# Binder case study: an antibody Fv against a PepSY domain-containing protein

The target is a PepSY domain-containing protein from Rhizobiaceae, and the sequence used may be a single domain of it.

Target sequence: MPATRILASGAMLAALASPALADEINMTPAITKTLTAAIRANDFECPVAKMAWTKEPTARGSIFKVRCGPDDGTGDVFVFAYRVTLTPSERLIVEEWE

Starting antibody Fv, heavy-chain and light-chain variable domains, each numbered sequentially from its first residue: VH: EVQLVESGGGLVQPGGSLRLSCAASGFTFSDYDMHWVRQAPGKGLEWVAATDPSTGSTTYADSVKGRFTISADTSKNTAYLQMNSLRAEDTAVYYCARDSIGLFGLIDYWGQGTLVTVSS VL: DIQMTQSPSSLSASVGDRVTITCRASQSVYNFLAWYQQKPGKAPKLLIYSALLLKSGVPSRFSGSRSGTDFTLTISSLQPEDFATYYCQQNYDGYTFGQGTKVEIK

Folding the sequences together gives this model.
């Protein structure tokens, strides 16, 4: 298992810089639950989804960038993110975001 | 084939109670959120309540909080809506529905509905 | 509490017409919006999810669009089977439906 580092406060500020084409979602309990469950169901490490960004759906589907982090009530997030895609065939695909 | 069958509707006086049932088949019941949505005669759709059968988590529309209770019994593949303190404005066809992927509004399977009439 | 204001309440149209129905959210719901079709005496049918994505089996004459908090359902060439009532629903926070738009034969 690769060493997943938690972003420090300063690094978290840099990580909050949105991708060019996406809006940061104000997380709700339902969104947190659904994204966390989807990422875990695909055997990725996600104690809890903490941040997410979305953009306009395309021919590839509806795409979310998600940062998970420890389930500790903090704003701390892992150093890398996941891509959660709802495809036009109505399936969820989860990948590492680069 | 996914099927949802509502039952338990009927005529009830104001202040009364009814329990609706939604029997589900053709899918793994605990994998999907279940919803109740109602429609008064000649009116639009109104979301009522949702539950996650795997956790027992629930949410309610403000119009029914404190009066209605949604639940699910995974051993019977059945969702329920307990309706107490019924009022005339609760008169509606009540649908149960399956939420295939809640984040994306995929409420894609609906039952036939059961009519509840609240009248003196 | 997120309100969904749908317009028009009803419209009359002929087979072949282009029909546009709008829905406005009282706050940002991002792309968490769905469109449903309902015929009399039947349960609703999901048409569009994620504001723009077509449910499998739904004809390609149906499309959705978003501009900020304004959402549009378009039927590019109305068919006889499309005379129905259409509802938007947000599912960002809660599950609020618009009040519906009845599409009638002219």
């Amino acid at each position: 298992m690769p060493a997943t580092r938690i972003l420090a406060s300063g690094a978290m500020l840099a990580a909050l810089a949105s991708p060019a084409l996406a809006d940061e979602i104000n997380m709700t309990p339902a969104i947190t639950k659904t994204l966390t469950a989807a990422i875990r169901a695909n055997d990725f490490e996600c104690p809890v989804a903490k941040m997410a960004w979305t953009k306009e759906p395309t021919a590839r589907g509806s795409i979310f960038k998600v940062r998970c982090g420890p389930d500790d009530g903090t704003g701390d997030v892992f150093v890398f993110a996941y891509r959660v895609t709802l495809t036009p065939s109505e399936r969820l695909i989860v990948e590492e975001w680069e | 084939e996914v099927q949802l069958v509502e039952s338990g509707g009927g005529l009830v006086q104001p202040g009364g109670s009814l329990r609706l049932s939604c029997a589900a088949s053709g899918f793994t019941f605990s994998d999907y959120d279940m919803h109740w949505v109602r429609q008064a005669p000649g009116k639009g759709l109104e979301w009522v309540a949702a539950t996650d059968p795997s956790t027992g988590s629930t949410t309610y529309a403000d119009s029914v909080k404190g009066r209605f209770t949604i639940s699910a019994d995974t051993s019977k593949n059945t969702a329920y809506l307990q309706m107490n303190s019924l009022r005339a404005e609760d008169t509606a066809v009540y649908y149960c529905a399956r939420d295939s992927i809640g984040l994306f509004g995929l409420i894609d399977y609906w039952g036939q509905g059961t009519l509840v009439t609240v009248s003196s | 509490d997120i309100q969904m204001t749908q317009s028009p309440s009803s419209l009359s149209a002929s087979v072949g017409d282009r029909v546009t129905i709008t829905c406005r959210a009282s706050q940002s719901v991002y792309n968490f919006l769905a469109w449903y079709q309902q015929k009399p005496g039947k349960a609703p049918k999901l048409l569009i999810y994620s504001a723009l994505l077509l449910k499998s089996g739904v004809p390609s004459r149906f499309s959705g669009s978003r501009s900020g908090t304004d959402f549009t359902l378009t039927i590019s060439s109305l068919q006889p089977e499309d005379f129905a009532t259409y509802y938007c629903q947000q599912n960002y926070d809660g599950y609020t439906f618009g009040q519906g738009t009845k599409v009638e034969i002219k």

All structures and rankings described here were computed from modelled interfaces; none was measured by experiment.

1. The first variant joined heavy-chain I101F, in CDR-H3, to light-chain L53M, in CDR-L2. It ranked better than the start and became the best design so far. I101 had packed on target L92, and F101 reached both L86 and L92. L53 had packed on target P57, G61 and S62, while M53 packed on P57, G61 and P88. Light-chain Y49 lost its side-chain H-bond to the backbone of target T87. Larger or more flexible nonpolar side chains probably suit these nonpolar patches, but the two substitutions were not separated.

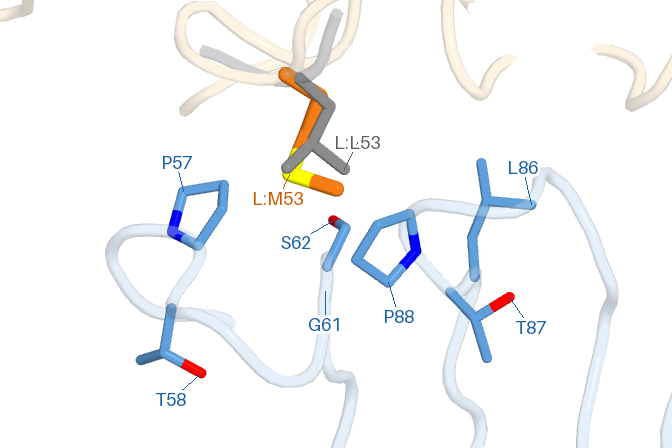
Light-chain L53M beside target P57, G61 and P88, with the old side chain in gray, the new one in orange and the target's residues in blue. Throughout, dashed lines are the polar contacts of just the one model drawn; a bond that most other predictions lack is treated as absent in the text.

2. The next variant combined heavy-chain F101V with light-chain N31Y, in CDR-L1. It ranked better, and both substitutions were carried forward. V101 kept only a slight contact with target L92, giving up the packing of F101 on L86 and L92. On the light chain, N31 had made a side-chain H-bond to the backbone of target K55; Y31 lost that bond but packed on K55, E56 and P57. The broad aromatic surface of Y31 plausibly outweighed the lost packing at heavy-chain 101, though only the pair was tested.

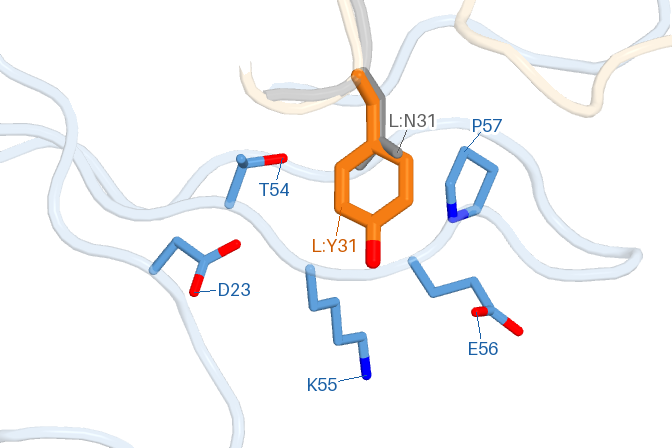
Light-chain N31Y facing target K55, E56 and P57.

3. Light-chain Y31G and S56T, in CDR-L1 and CDR-L2, were tried together. This variant ranked far worse, so the best design so far was kept. G31 has no side chain, and the packing of Y31 on target K55, E56 and P57 disappeared. T56, by contrast, kept both H-bonds that S56 had made to target E90, one from its backbone and one from its side chain. The loss of the aromatic surface at 31 is therefore the likelier cause, though the pairing leaves some doubt.

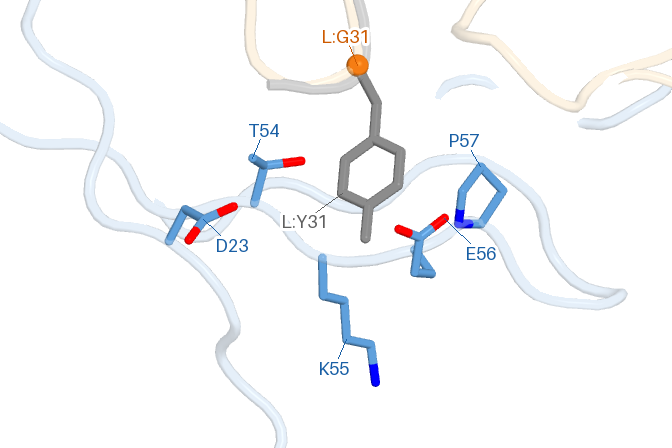
Light-chain Y31G near target K55, E56 and P57.

4. Two light-chain substitutions, Y31L in CDR-L1 and L52V in CDR-L2, made up this variant. It ranked far worse and was set aside. L31 packed on target T54 and P57, losing K55 and E56, while residue 52 moved its packing from E56 to P57. Further away, Y30 no longer packed on target D23, Y49 no longer packed on E90, and the backbone H-bond from S56 to E90 was lost. Leucine is nonpolar but lacks the flat ring of tyrosine, which may explain part of the result; the rest cannot be divided between the two substitutions.

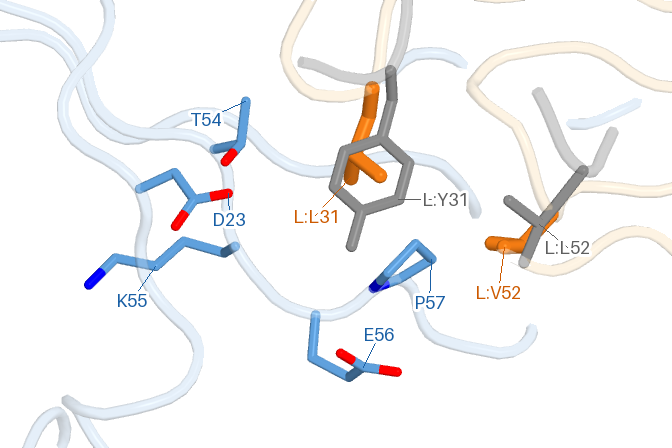
Light-chain Y31L and L52V around target T54, K55, E56 and P57.

5. This variant carried heavy-chain S57G, in CDR-H2, and L103D, in CDR-H3. It ranked far worse, leaving the best design so far in place. Position 57 had no lasting target contact before or after. L103 had packed on target I31, T34 and L35; D103 packed only on A30 and formed a side-chain H-bond to T34. Heavy-chain F104 also exchanged packing on target L86 for packing on L35. A charged side chain placed where leucine had met nonpolar residues is the probable source of the predicted loss.

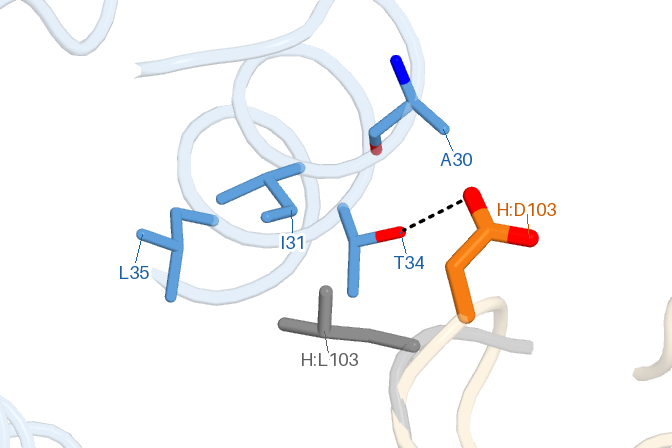
Heavy-chain L103D against target A30, I31, T34 and L35.

6. Light-chain Y30N, in CDR-L1, was paired with light-chain K55H, in CDR-L2. The variant ranked far worse and was not carried forward. Y30 had packed on target D23 and I25, and its side chain had made H-bonds to the backbone of E24 and N26. N30 kept only slight contacts there. H55 retained an H-bond to target E90 but not the salt bridge or packing of K55. Asparagine is polar but much smaller than tyrosine, so it probably could not fill the same space, although the change at 55 may have added to the loss.

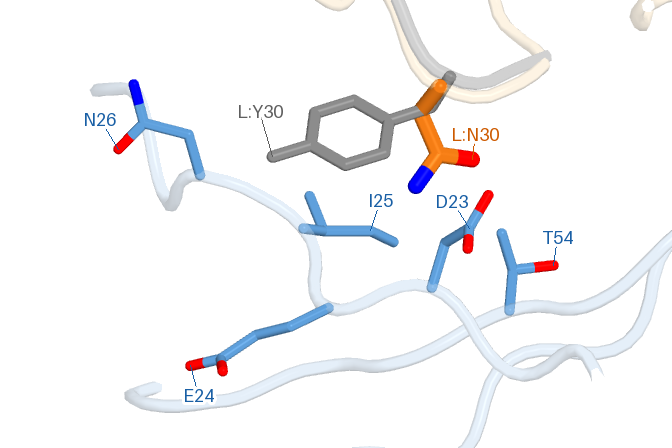
Light-chain Y30N near target D23, E24, I25 and N26.

7. Heavy-chain D52G, in CDR-H2, and light-chain K55R, in CDR-L2, were tested together. Against the best design so far, this variant ranked worse, and it was dropped. D52 had formed a salt bridge with target K33, and G52 made no lasting contact. R55 preserved the salt bridge to target E90, though not the packing, and light-chain S56 lost both of its H-bonds to E90. Removing the negative charge opposite K33 is a reasonable explanation, but the disturbance around E90 may also have counted.

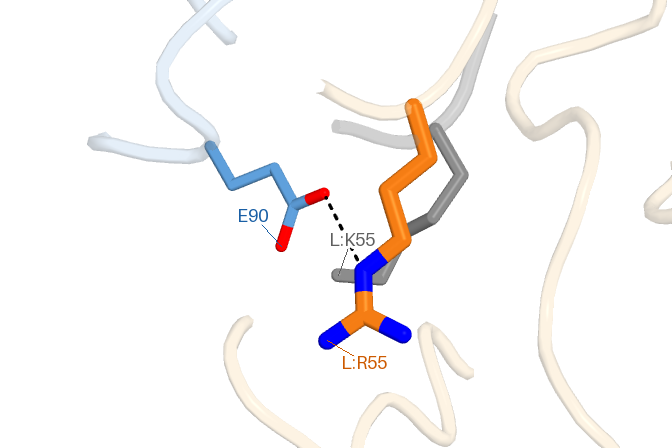
Light-chain K55R opposite target E90.

8. The heavy chain took both substitutions here: D52N in CDR-H2 and F104I in CDR-H3. The result ranked worse, and the best design so far stood. N52, similar in size to aspartate but uncharged, made no lasting contact with target K33. F104 had packed on target F64, L86 and L92, whereas I104 packed on L86 alone. Heavy-chain L103 also lost its packing on target I31. The variant thus lost a charge pair and nonpolar contact together, and their shares cannot be told apart.

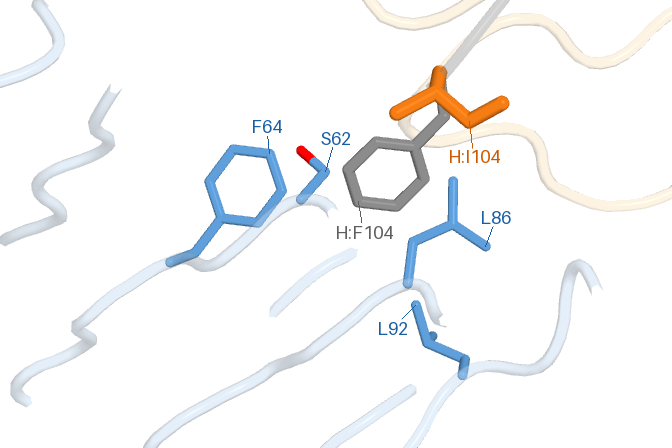
Heavy-chain F104I beside target F64, L86 and L92.

9. Light-chain K55N, in CDR-L2, was joined by light-chain Y92L, in CDR-L3. The variant ranked far worse and was discarded. N55 had no lasting contact, so the packing and salt bridge of K55 with target E90 were gone. Y92 had packed on target T28 and I31 and made a side-chain H-bond to the backbone of N26; L92 packed on I31 only. The whole binding pose shifted, and heavy-chain D52 lost its salt bridge with target K33. With so much moving at once, the result says little about either position alone.

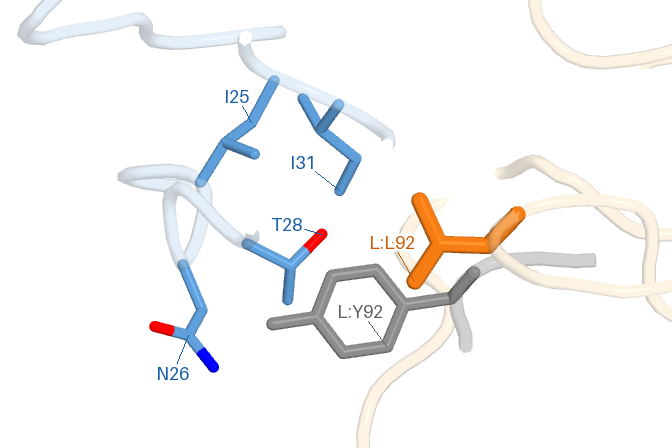
Light-chain Y92L around target N26, T28 and I31.

10. Heavy-chain D52E, in CDR-H2, came with light-chain Y30V, in CDR-L1. Together they ranked far worse, so neither was kept. E52 has the same charge as aspartate but a longer side chain, and it made only slight contact with target K33 instead of a salt bridge. V30 packed on target D23 but lost the packing on I25 and the side-chain H-bonds to the backbone of E24 and N26. Valine has no polar group to replace those bonds, a likely contributor alongside the weakened charge pair.

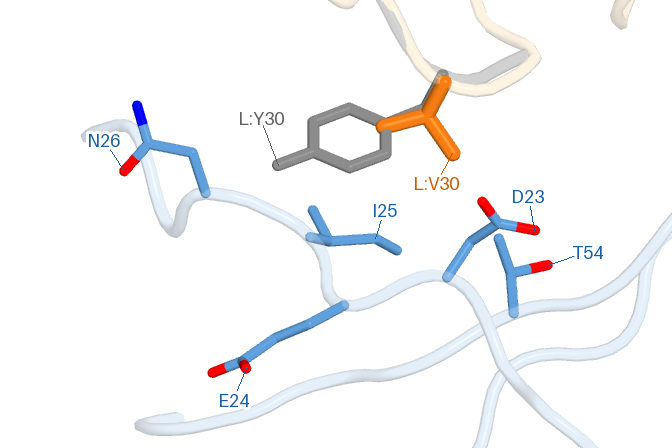
Light-chain Y30V near target D23, E24, I25 and N26.

11. This variant held heavy-chain L106M, in CDR-H3, and light-chain Y31K, in CDR-L1. It ranked far worse, and the best design so far was retained. Before the change, L106 packed on target E90 and Y31 packed on K55, E56 and P57. The model gave no dependable placement for the new side chains, so their contacts cannot be described. One possible reason is that K31 would bring a positive charge towards target K55 in place of an aromatic ring, but the contacts cannot confirm it.

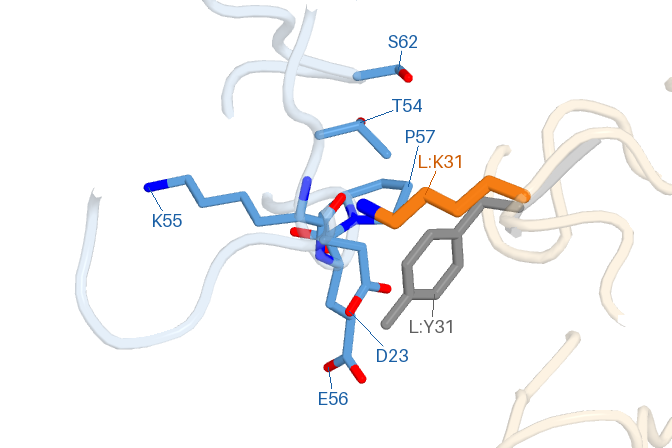
Light-chain Y31K, with the variant laid onto the earlier design's pose, near target K55, E56 and P57.

12. Heavy-chain L106I, in CDR-H3, and light-chain Y30F, in CDR-L1, were introduced together. The variant ranked far worse and went no further. I106 lost the packing of L106 on target E90. F30 still packed on target D23, E24 and I25, but without the tyrosine hydroxyl it made no H-bonds to the backbone of E24 and N26. Packing by heavy-chain L103 on target I31 and by light-chain Y92 on T28 was lost too. The missing hydroxyl probably mattered, though the change at 106 prevents a clean test.

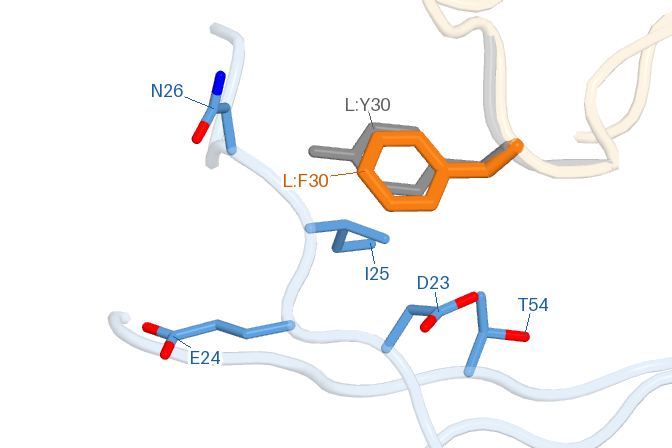
Light-chain Y30F beside target D23, E24, I25 and N26.

13. Heavy-chain D33W, in CDR-H1, was combined with light-chain Y92T, in CDR-L3. This pair ranked far worse, and the best design so far did not change. D33 had only slight contact with target K33 in that design, and W33 packed on A30 instead. T92 lost the side-chain H-bond to the backbone of target N26 and kept only slight contact with T28 and I31. Light-chain S56 also lost its side-chain H-bond to E90. Threonine is probably too small to replace the tyrosine, but the tryptophan may have contributed.

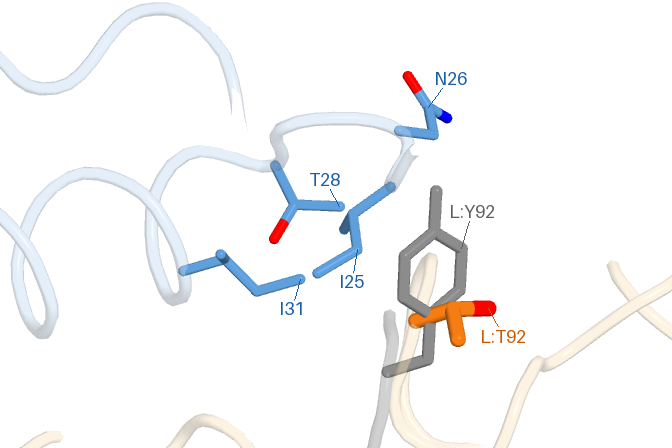
Light-chain Y92T around target N26, T28 and I31.

14. Heavy-chain F104G, in CDR-H3, and light-chain Y31I, in CDR-L1, formed the next pair. The variant ranked about the same, and the best design so far was kept. G104 lost all the packing of F104 on target F64, L86 and L92. I31 left K55, E56 and P57 and packed on T54 and F64. Light-chain Y30 gained packing on T54, and the backbone of heavy-chain G102 formed an H-bond to T34. These gains may have offset the losses, but the contacts do not clearly explain so even a result.

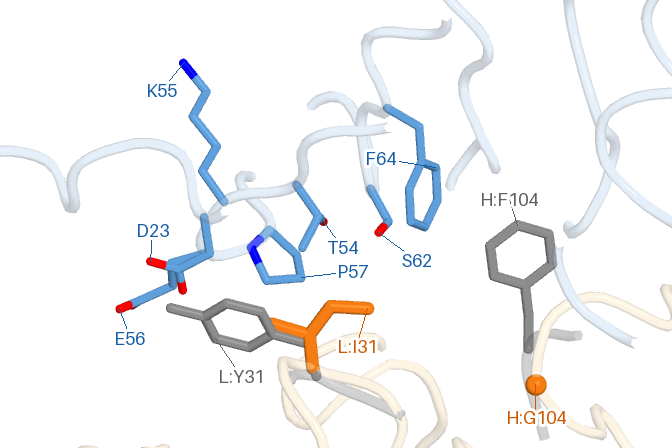
Light-chain Y31I and heavy-chain F104G near target T54, K55, E56, P57 and F64.

15. Two heavy-chain substitutions in CDR-H3, G102D and D108Q, were tried together. They ranked better, and the variant became the best design so far. G102 had made no lasting contact; D102 packed on target R91 and L92, and its side chain formed an H-bond to the backbone of L92. L103 moved from target I31 and T34 to L86 and E90, while F104 gained packing on L35. Position 108 had no lasting contact before or after. The new contacts of D102 are the likeliest reason, but an effect of removing the charge at 108 cannot be excluded.

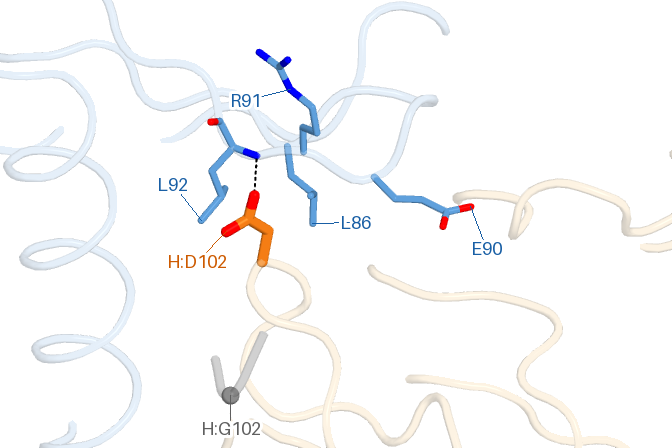
Heavy-chain G102D, with the old binder laid onto the new pose, near target E90, R91 and L92.

16. Light-chain S56R, in CDR-L2, and Y92S, in CDR-L3, were tested as a pair. The variant ranked far worse and was not adopted. R56 kept its backbone H-bond to target E90 and packed on it, but the side-chain H-bond of S56 was lost. Y92 had packed on target N26, T28 and I31, with a side-chain H-bond to the backbone of N26 and a backbone H-bond to T28; S92 only grazed N26 and T28. Heavy-chain D102 also lost its H-bond to the backbone of L92. Serine's small size probably explains much of the lost contact at 92.

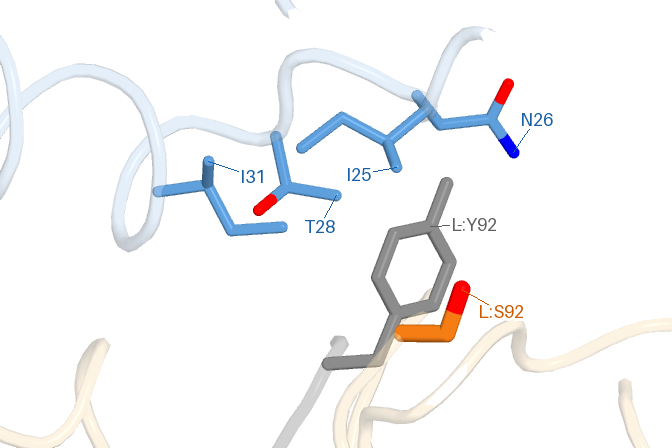
Light-chain Y92S beside target N26, T28 and I31.

The best design overall was the one reached in variant 15, which ranked far better than the start. It carries heavy-chain I101V, G102D and D108Q, and light-chain N31Y and L53M.

Final design: VH: EVQLVESGGGLVQPGGSLRLSCAASGFTFSDYDMHWVRQAPGKGLEWVAATDPSTGSTTYADSVKGRFTISADTSKNTAYLQMNSLRAEDTAVYYCARDSVDLFGLIQYWGQGTLVTVSS VL: DIQMTQSPSSLSASVGDRVTITCRASQSVYYFLAWYQQKPGKAPKLLIYSALMLKSGVPSRFSGSRSGTDFTLTISSLQPEDFATYYCQQNYDGYTFGQGTKVEIK

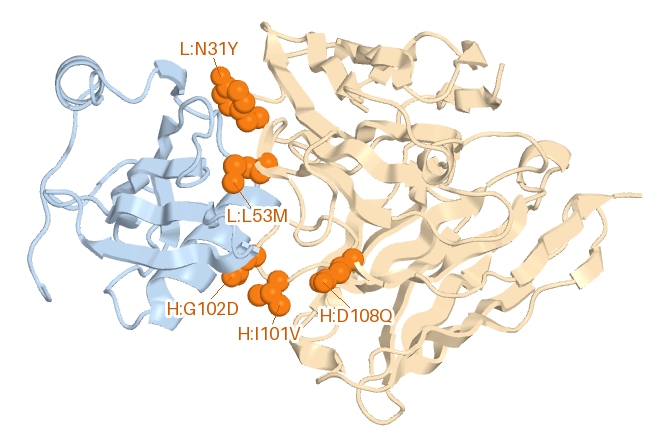
The whole final complex, with the target in pale blue, the binder in pale orange and the side chains that differ from the start as orange spheres.

The predictions favor a binder that grips this target from both chains. On the light chain, tyrosine is favored at 30 and 92, where it combines packing with side-chain H-bonds to the target's backbone at E24 and N26. Every replacement tried at either position ranked far worse, although always beside another substitution. At 31, tyrosine suits the stretch K55 to P57; glycine, leucine and lysine came with far worse rankings, while isoleucine held level in its one pairing. K55 is best kept opposite target E90, since histidine, arginine and asparagine all appeared in lower-ranked variants. M53 suits the neighborhood of target P57, G61 and P88.

On the heavy chain, aspartate is favored at 52, opposite target K33: glycine and asparagine remove the charge, and glutamate did not restore the salt bridge. Position 103 favors a nonpolar side chain over aspartate, and D102 adds contact at R91 and L92. F104 packs widely in the final model, yet its need remains uncertain, because glycine there was part of a variant that ranked about the same. The best side chain at 101 is also unsettled. What to avoid, on these predictions, is shrinking the light-chain tyrosines, stripping their polar groups, breaking the charge pairs with K33 and E90, or placing a charge at heavy-chain 103. As nearly every substitution was tested in a pair, these are preferences to test one at a time.